Designing a minibinder against a CBS domain-containing protein

The target is a CBS domain-containing protein, and the sequence used here may represent only one domain of it.

Target sequence: MKLTTRQTEIINIVKAEQPISGEKIAQNLGLSRATLRNDLYILTMTGLLDAKPKVGYFYTGQKMQPLYIESCYSKKVADVMTSPLIVEQNMSVYDAATSLFLYDIGSIYVKNENGDLAGLLSRKDLLRFAISGNNLEKTPVAVIMTRMPNIHTITADKTLLEAGNILSQYEVDSLPVLEKVDSKKIIGKISIKHIMKAFIQTGNEMQGED

The starting binder has 74 residues and meets the target with two helices and the loop between them.

Starting binder: NEIKEAFEEFFKLIKKLYEWFKEMILEFEEENNFGLSEKEYENAYKLFEKIFEKLFRRFIKKLKKVKKKEKKKQ

Predicted structure:
Amino acid sequence: MKLTTRQTEIINIVKAEQPISGEKIAQNLGLSRATLRNDLYILTMTGLLDAKPKVGYFYTGQKMQPLYIESCYSKKVADVMTSPLIVEQNMSVYDAATSLFLYDIGSIYVKNENGDLAGLLSRKDLLRFAISGNNLEKTPVAVIMTRMPNIHTITADKTLLEAGNILSQYEVDSLPVLEKVDSKKIIGKISIKHIMKAFIQTGNEMQGED
Amino acid sequence: NEIKEAFEEFFKLIKKLYEWFKEMILEFEEENNFGLSEKEYENAYKLFEKIFEKLFRRFIKKLKKVKKKEKKKQ
């Protein structure tokens, strides 16, 4: 969302003279209060101004938070996704554990012989299986992985907001990114960390314009 | 030299493995609200030992290559 020139002028007047009535704001601009009604409504509904009856308008001190959120969440998964670690179904649980350690990651994705996403294996899955005394060296990851379709996924054309909703709703840390809605080909991964990094980058860019 | 660097890298890697293993157990115990039994802990420790053995074998191969290279320089 982008502020108009008049909306920016209103904010500057309120910053300098708060608390200030809508009538006094209009006087400063040489306009009627009726002319400013929609601008004041928009600025109040976005949270940049606060209005208290019989007192007037205040600047909230918030930097255009709705604009930051809109800018971040309008970005696509494709813009921020990273390469996933993918292993084959016949990899042993020991080799998978070694990979999780060496790459310092919490989970790996598993593909079948067709190259399709078949499953997900976490550190917790490894430990649960190990404590039972099973032979991890001779057990393939396919035996203990979480299987499709019980894995939440997303496509690269979705927004960061859509990704964030899935991550939050199902309390997962990352999502495999599939090539298309009906595809089982994994092309990336997106995590809460990737979304957080995008927010920070967007905030720095809006501030660094100065 | 290269031999000393190889030992230092290996020790750092093993320290990271130990911390990774401790963190994994801690997270599991917190989620289940109870500690592992002695038997379960022994079984989990076998995972640590197997990963250590794999890393140690790779380290030994690296040392052999470094020693061979130093002999050729003489």

The site on the target is mostly helical. One stretch, from V93 to L102, presents the aromatic rings of Y94 and F101 along with the polar D95 and T98. Another, from R123 to S132, sets the hydrophobic L127 and I131 beside the basic R123, K124 and R128. The loop residues D104, G133, L136 and E137 complete the site.

Nothing here has been tested at the bench: all structures and all effects on binding are a model's predictions. Each mutant is made from the best design so far, called the incumbent, and is compared with it.

Mutant 1. Carrying K16R in helix 1, the binder is predicted to bind better than the starting design. The original lysine packs against the target's F101. Arginine keeps that packing and adds a hydrogen bond to the backbone of the same residue. The charge is unchanged, so the gain probably comes from arginine's longer reach and its guanidinium group, which is well suited to donating hydrogen bonds to backbone carbonyls. This mutant becomes the incumbent.

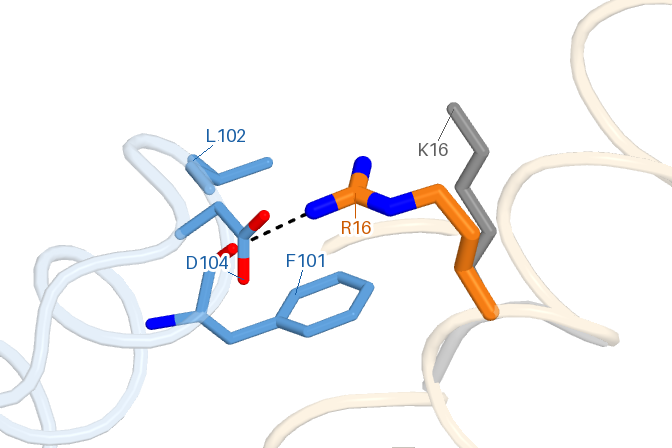
K16R is shown near the target's F101, L102 and D104, with the old side chain in gray, the new one in orange and target residues in blue. Dashes in these pictures mark polar contacts in a single prediction; the description keeps to bonds found in a majority of the models.

Mutant 2. With K50L in helix 2, the design outperforms the incumbent in the prediction. The lysine packs against the target's Y94 and E137 and forms a salt bridge with E137. Leucine gives up the salt bridge but still touches both residues, keeps a backbone hydrogen bond with Y94, and also reaches L136. A salt bridge near the surface competes with water and is often worth little, so nonpolar contact between Y94 and L136 is plausibly the better use of this position. K50L is carried forward.

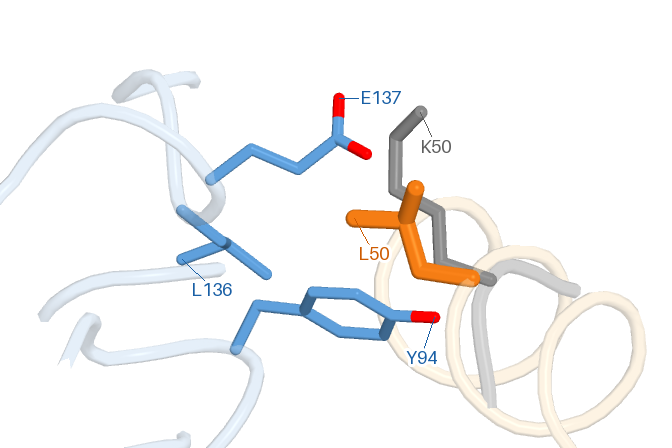
K50L is shown with the target's Y94, L136 and E137.

Mutant 3. M24L in helix 1, together with N43R and K54N in helix 2, moves predicted binding upward. L24 keeps the methionine's packing against the target's R123 and L127 and adds K124. R43 does what the asparagine did, hydrogen bonding to the backbone of the target's I131 and packing against I131 and G133. N54 still lies against the target's Y94 and T98, but replaces the lysine's salt bridge to D95 with hydrogen bonds to D95 and T98.

The neighbors adjust too. The binder's R16 gains a hydrogen bond to the backbone of the target's L102, L47 picks up the target's L127, and L50 picks up V93 while losing its backbone hydrogen bond with Y94. Closer packing and new hydrogen bonds could both contribute, but no substitution is tested alone, so the credit belongs to the set. All three pass into the new incumbent.

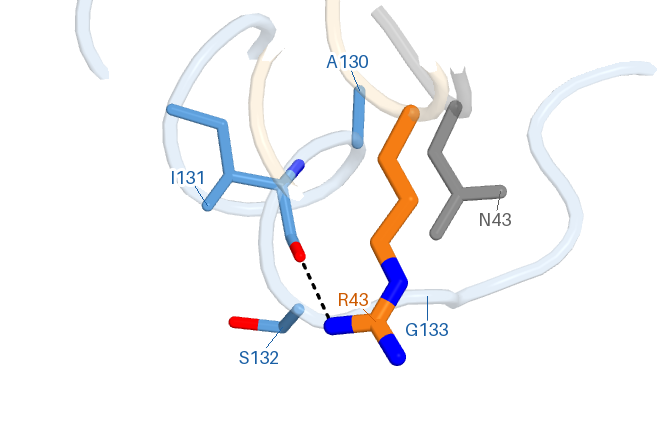
N43R is shown with the target's A130, I131, S132 and G133.

Mutant 4. For W20K in helix 1, predicted binding drops sharply. The tryptophan packs against the target's L100, F101 and R123. Lysine leaves all of these and forms a salt bridge with the target's D104. Around it, the binder's L13 and R16 lose their hold on F101, although F21 and L24 now touch that ring and R43 touches the target's S132. The likely reading is that the broad indole ring fills space and steadies the surrounding contacts, which a thin, charged chain cannot do even with an ion pair. The incumbent stays.

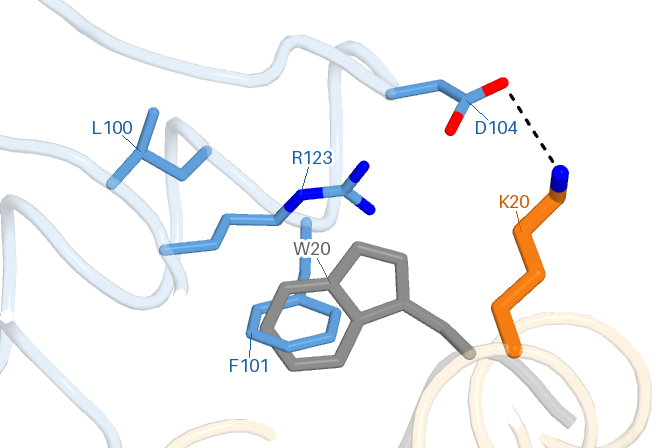
W20K is shown with the target's L100, F101, D104 and R123.

Mutant 5. Carrying L50V in helix 2, the binder is expected to bind about as well as the incumbent. Leucine packs against the target's V93, Y94 and L136, and the shorter valine keeps Y94 and L136 but no longer reaches V93. Together with mutant 2, this suggests that a nonpolar group against Y94 and L136 matters more than its exact length. Leucine is retained.

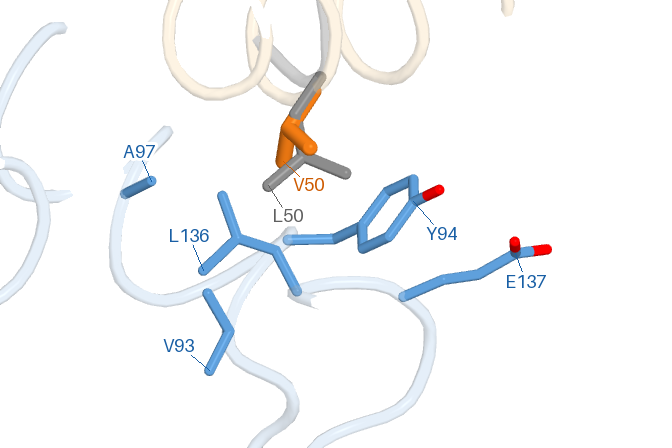
L50V is shown with the target's V93, Y94, A97, L136 and E137.

Mutant 6. With R58W in helix 2, the design falls far short of the incumbent in predicted binding. The arginine only grazes the target's T98 and L102, and tryptophan makes no consistent contact with the target. So small a change in contacts does not explain so large a loss. A bulky ring may be awkward at this edge, or the positive charge may help at a distance, but both ideas are conjecture. The substitution is discarded.

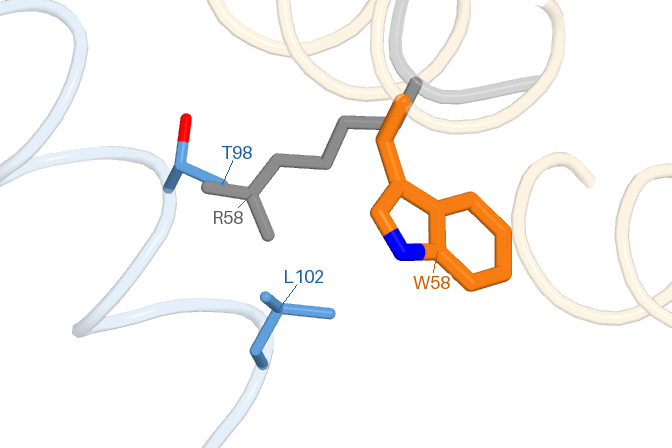
R58W is shown with the target's T98 and L102.

Mutant 7. Combining L13N and F28Y in helix 1 with R58W in helix 2 sends predicted binding steeply downward. The binder's L13 packs against the target's F101, whereas the smaller, polar asparagine hardly reaches it. Y28 keeps the phenylalanine's contacts with the target's L127 and I131 but loses R128, and W58 again finds no lasting partner. R58W alone already causes a large predicted loss, so this result cannot establish that either of the other substitutions is harmful. None is carried forward.

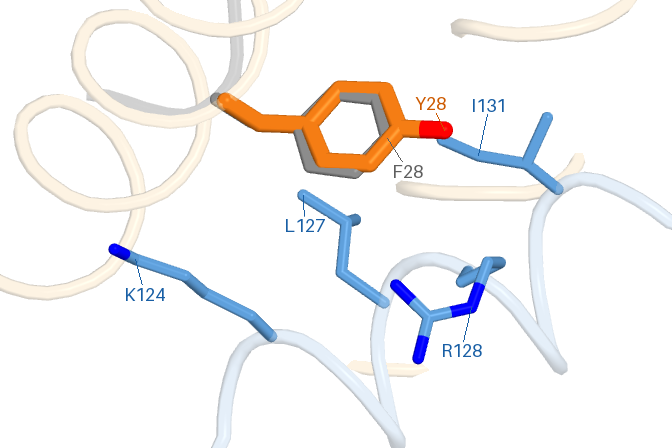
F28Y is shown with the target's K124, L127, R128 and I131.

Mutant 8. For F28Y on its own, predicted binding stays about where it is. Tyrosine again packs against the target's L127 and I131 and gives up the contact with R128. The ring the two side chains share appears to do the useful work on this hydrophobic patch, with the hydroxyl bringing no evident benefit. This also makes F28Y an unlikely cause of the loss in mutant 7. The incumbent keeps phenylalanine.

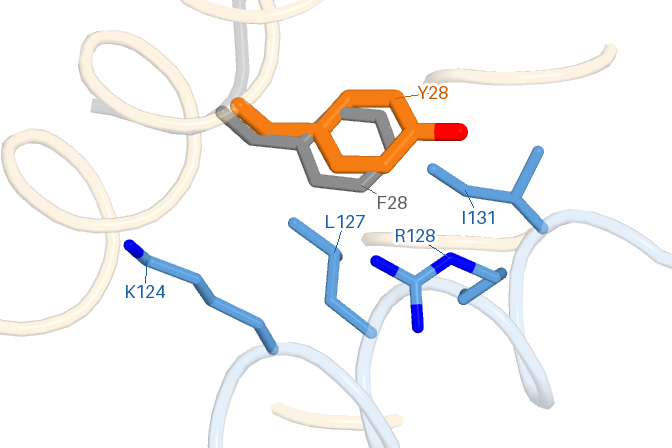
F28Y, as a single substitution, is shown with the target's K124, L127, R128 and I131.

Mutant 9. Carrying E27R in helix 1, the binder is predicted to bind worse than the incumbent. The glutamate forms a salt bridge with the target's R123, and arginine puts a positive charge close to that same residue. Attraction turning into repulsion is the natural explanation. Compare position 50, where a salt bridge is exchanged for nonpolar packing: here nothing makes up for its loss, and a like charge is added. E27 stays.

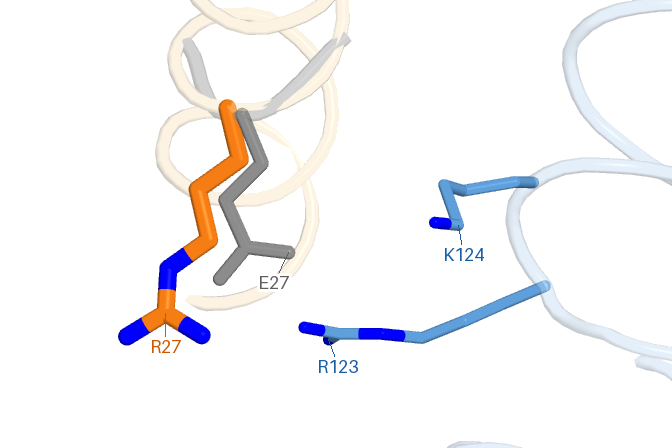
E27R is shown with the target's R123 and K124.

Mutant 10. With E53D in helix 2, the design outperforms the incumbent in predicted binding. Glutamate makes only glancing contact with the target's Y94, while aspartate packs against it and forms a hydrogen bond. The binder's R57 loses its own hydrogen bond to Y94 in the exchange. Aspartate has the same charge on a chain one carbon shorter, which may place the carboxylate better and leave less flexibility to be lost on binding. This mutant becomes the incumbent.

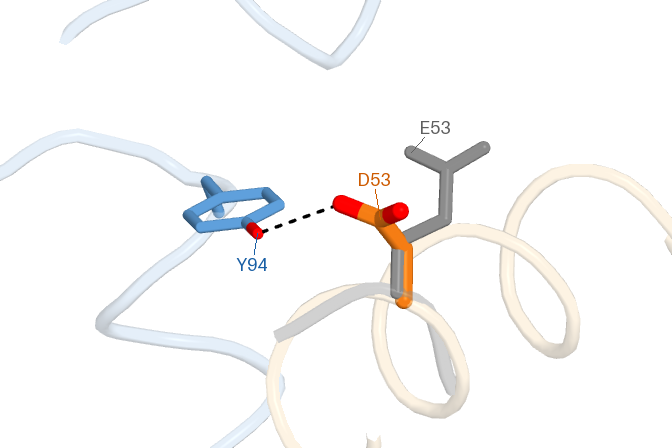
E53D is shown with the target's Y94.

Mutant 11. R16L in helix 1 moves predicted binding downward. Leucine still packs against the target's F101, but its side chain cannot make the arginine's hydrogen bonds to the backbone of F101 and L102. Lysine, arginine and leucine all touch the ring from this position, yet only arginine makes those bonds, and it is favored in both comparisons. That points to the hydrogen bonds as its advantage, and R16 is kept.

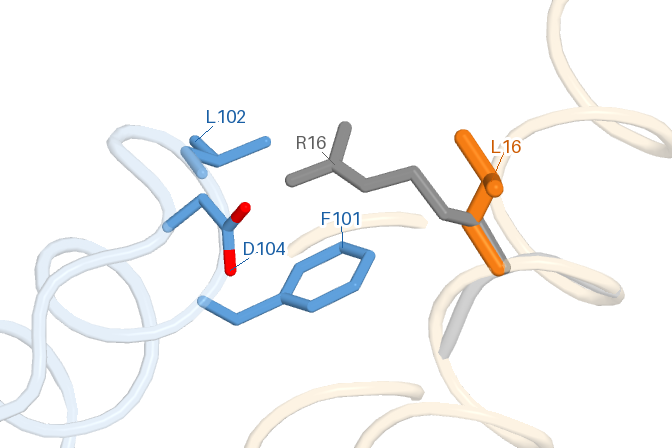
R16L is shown with the target's F101, L102 and D104.

Mutant 12. For R58W, now made in the incumbent containing D53, predicted binding goes down. The arginine lightly brushes the target's D95, T98 and L102, and tryptophan has no persistent contact. The binder's R57 regains its hydrogen bond to the target's Y94, without rescuing the design. The loss is clear, though smaller than in mutant 6, and the contacts again leave it unexplained. R58 stays.

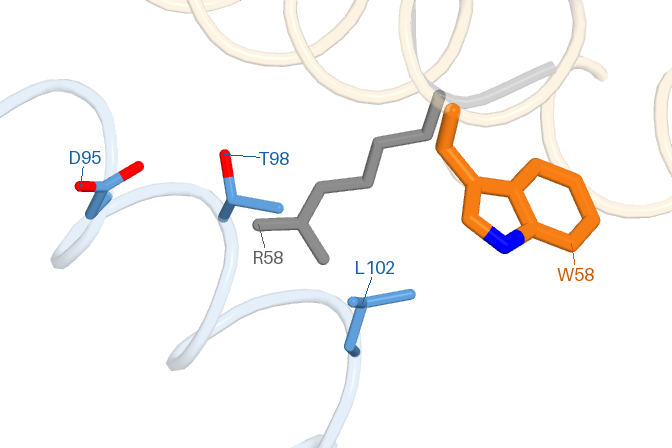
R58W is shown with the target's D95, T98 and L102.

Mutant 13. Carrying L13N and W20K in helix 1 and R58W in helix 2, the binder is predicted to bind far worse than the incumbent. Beforehand, L13 packs against the target's F101, W20 against F101 and R123, and R58 sits at the fringe. The mutant cannot be placed reliably on the target, so its new contacts are unknown. W20K and R58W are each unfavorable alone and could account for the result, leaving the effect of L13N unresolved. The set is dropped.

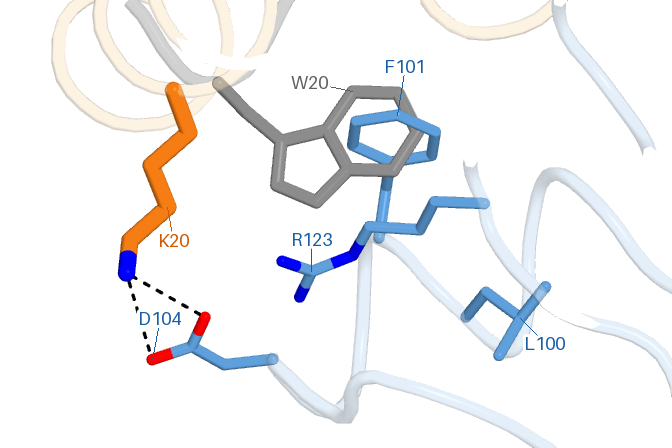
W20K is shown with the target's L100, F101, D104 and R123.

Mutant 14. With W20K alone, the design greatly underperforms the incumbent in the prediction. The tryptophan's packing against the target's F101 and R123 gives way to no trustworthy bound arrangement at all. This one substitution is therefore enough to produce the kind of loss seen in mutant 13. Along with mutant 4, it supports the inference that W20 anchors helix 1, and the tryptophan is retained.

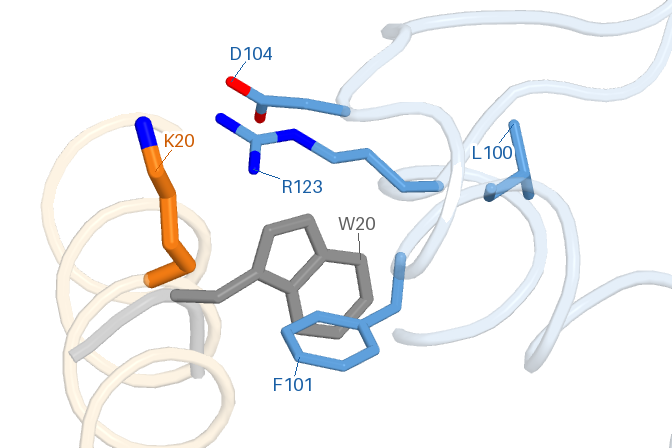
W20K is shown with the mutant laid onto the earlier design's pose, beside the target's L100, F101, D104 and R123.

Mutant 15. F28Y, made in the incumbent containing D53, moves predicted binding in neither direction to any real degree. As before, tyrosine holds on to the target's L127 and I131 and loses R128. Elsewhere, the binder's R57 recovers its hydrogen bond to the target's Y94. A similar outcome in two backgrounds strengthens the view that either ring serves here. The incumbent is unchanged.

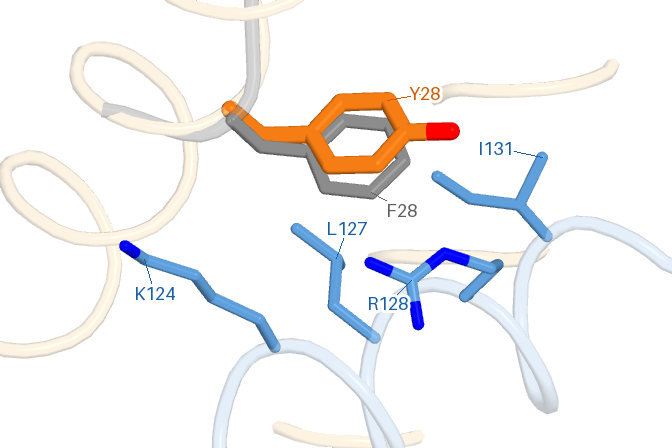
F28Y in this background is shown with the target's K124, L127, R128 and I131.

Mutant 16. For K62N in helix 2, predicted binding holds roughly steady. Neither lysine nor asparagine makes sustained contact with the target, so this exchange of polar residues probably falls outside the working interface. K62 is kept.

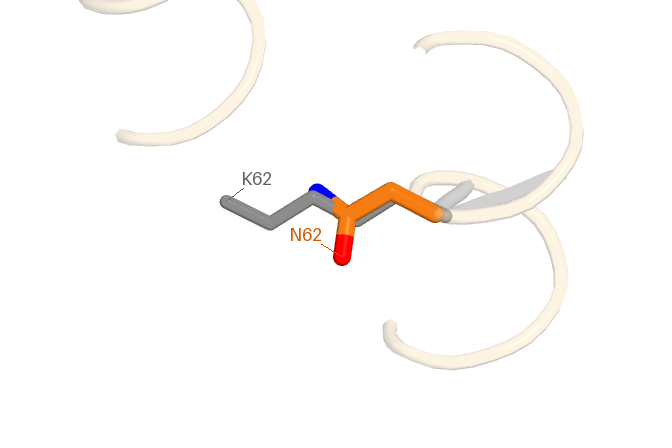
K62N is shown with the old binder laid onto the new pose, and no target residue is close enough to be drawn.

The best design overall is mutant 10, which differs from the start by K16R, M24L, N43R, K50L, E53D and K54N. It is predicted to bind far better than the starting binder, and its interface is modelled with confidence.

Final binder: NEIKEAFEEFFKLIKRLYEWFKELILEFEEENNFGLSEKEYERAYKLFELIFDNLFRRFIKKLKKVKKKEKKKQ

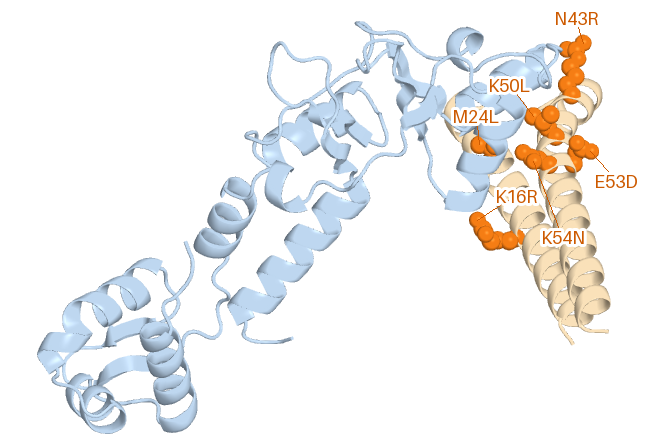
The whole final complex is shown with the target in pale blue, the binder in pale orange and the side chains that differ from the start as orange spheres.

The predictions favor a hydrophobic core with well-placed polar groups around it. The target's F101 is surrounded by the binder's L13, L17, W20, I51 and L55, and among these the large ring at position 20 has the clearest support. Beside them, arginine at 16 is preferred, apparently because it reaches the backbone of F101 and L102. The target's L127 and I131 take an aromatic ring at binder position 28, either phenylalanine or tyrosine, with L24, I25, L36 and L47 nearby.

Around the target's Y94, the predictions favor leucine or valine at binder position 50 and the short acid aspartate at 53. L24, R43 and N54 are supported as a group only. Facing the target's R123 and K124, the binder carries the acidic E27 and E31, though only E27 is probed.

The substitutions to avoid, on these predictions, are lysine in place of W20, a positive charge at 27, leucine in place of R16, and tryptophan at 58, where arginine is preferred for reasons the contacts do not reveal.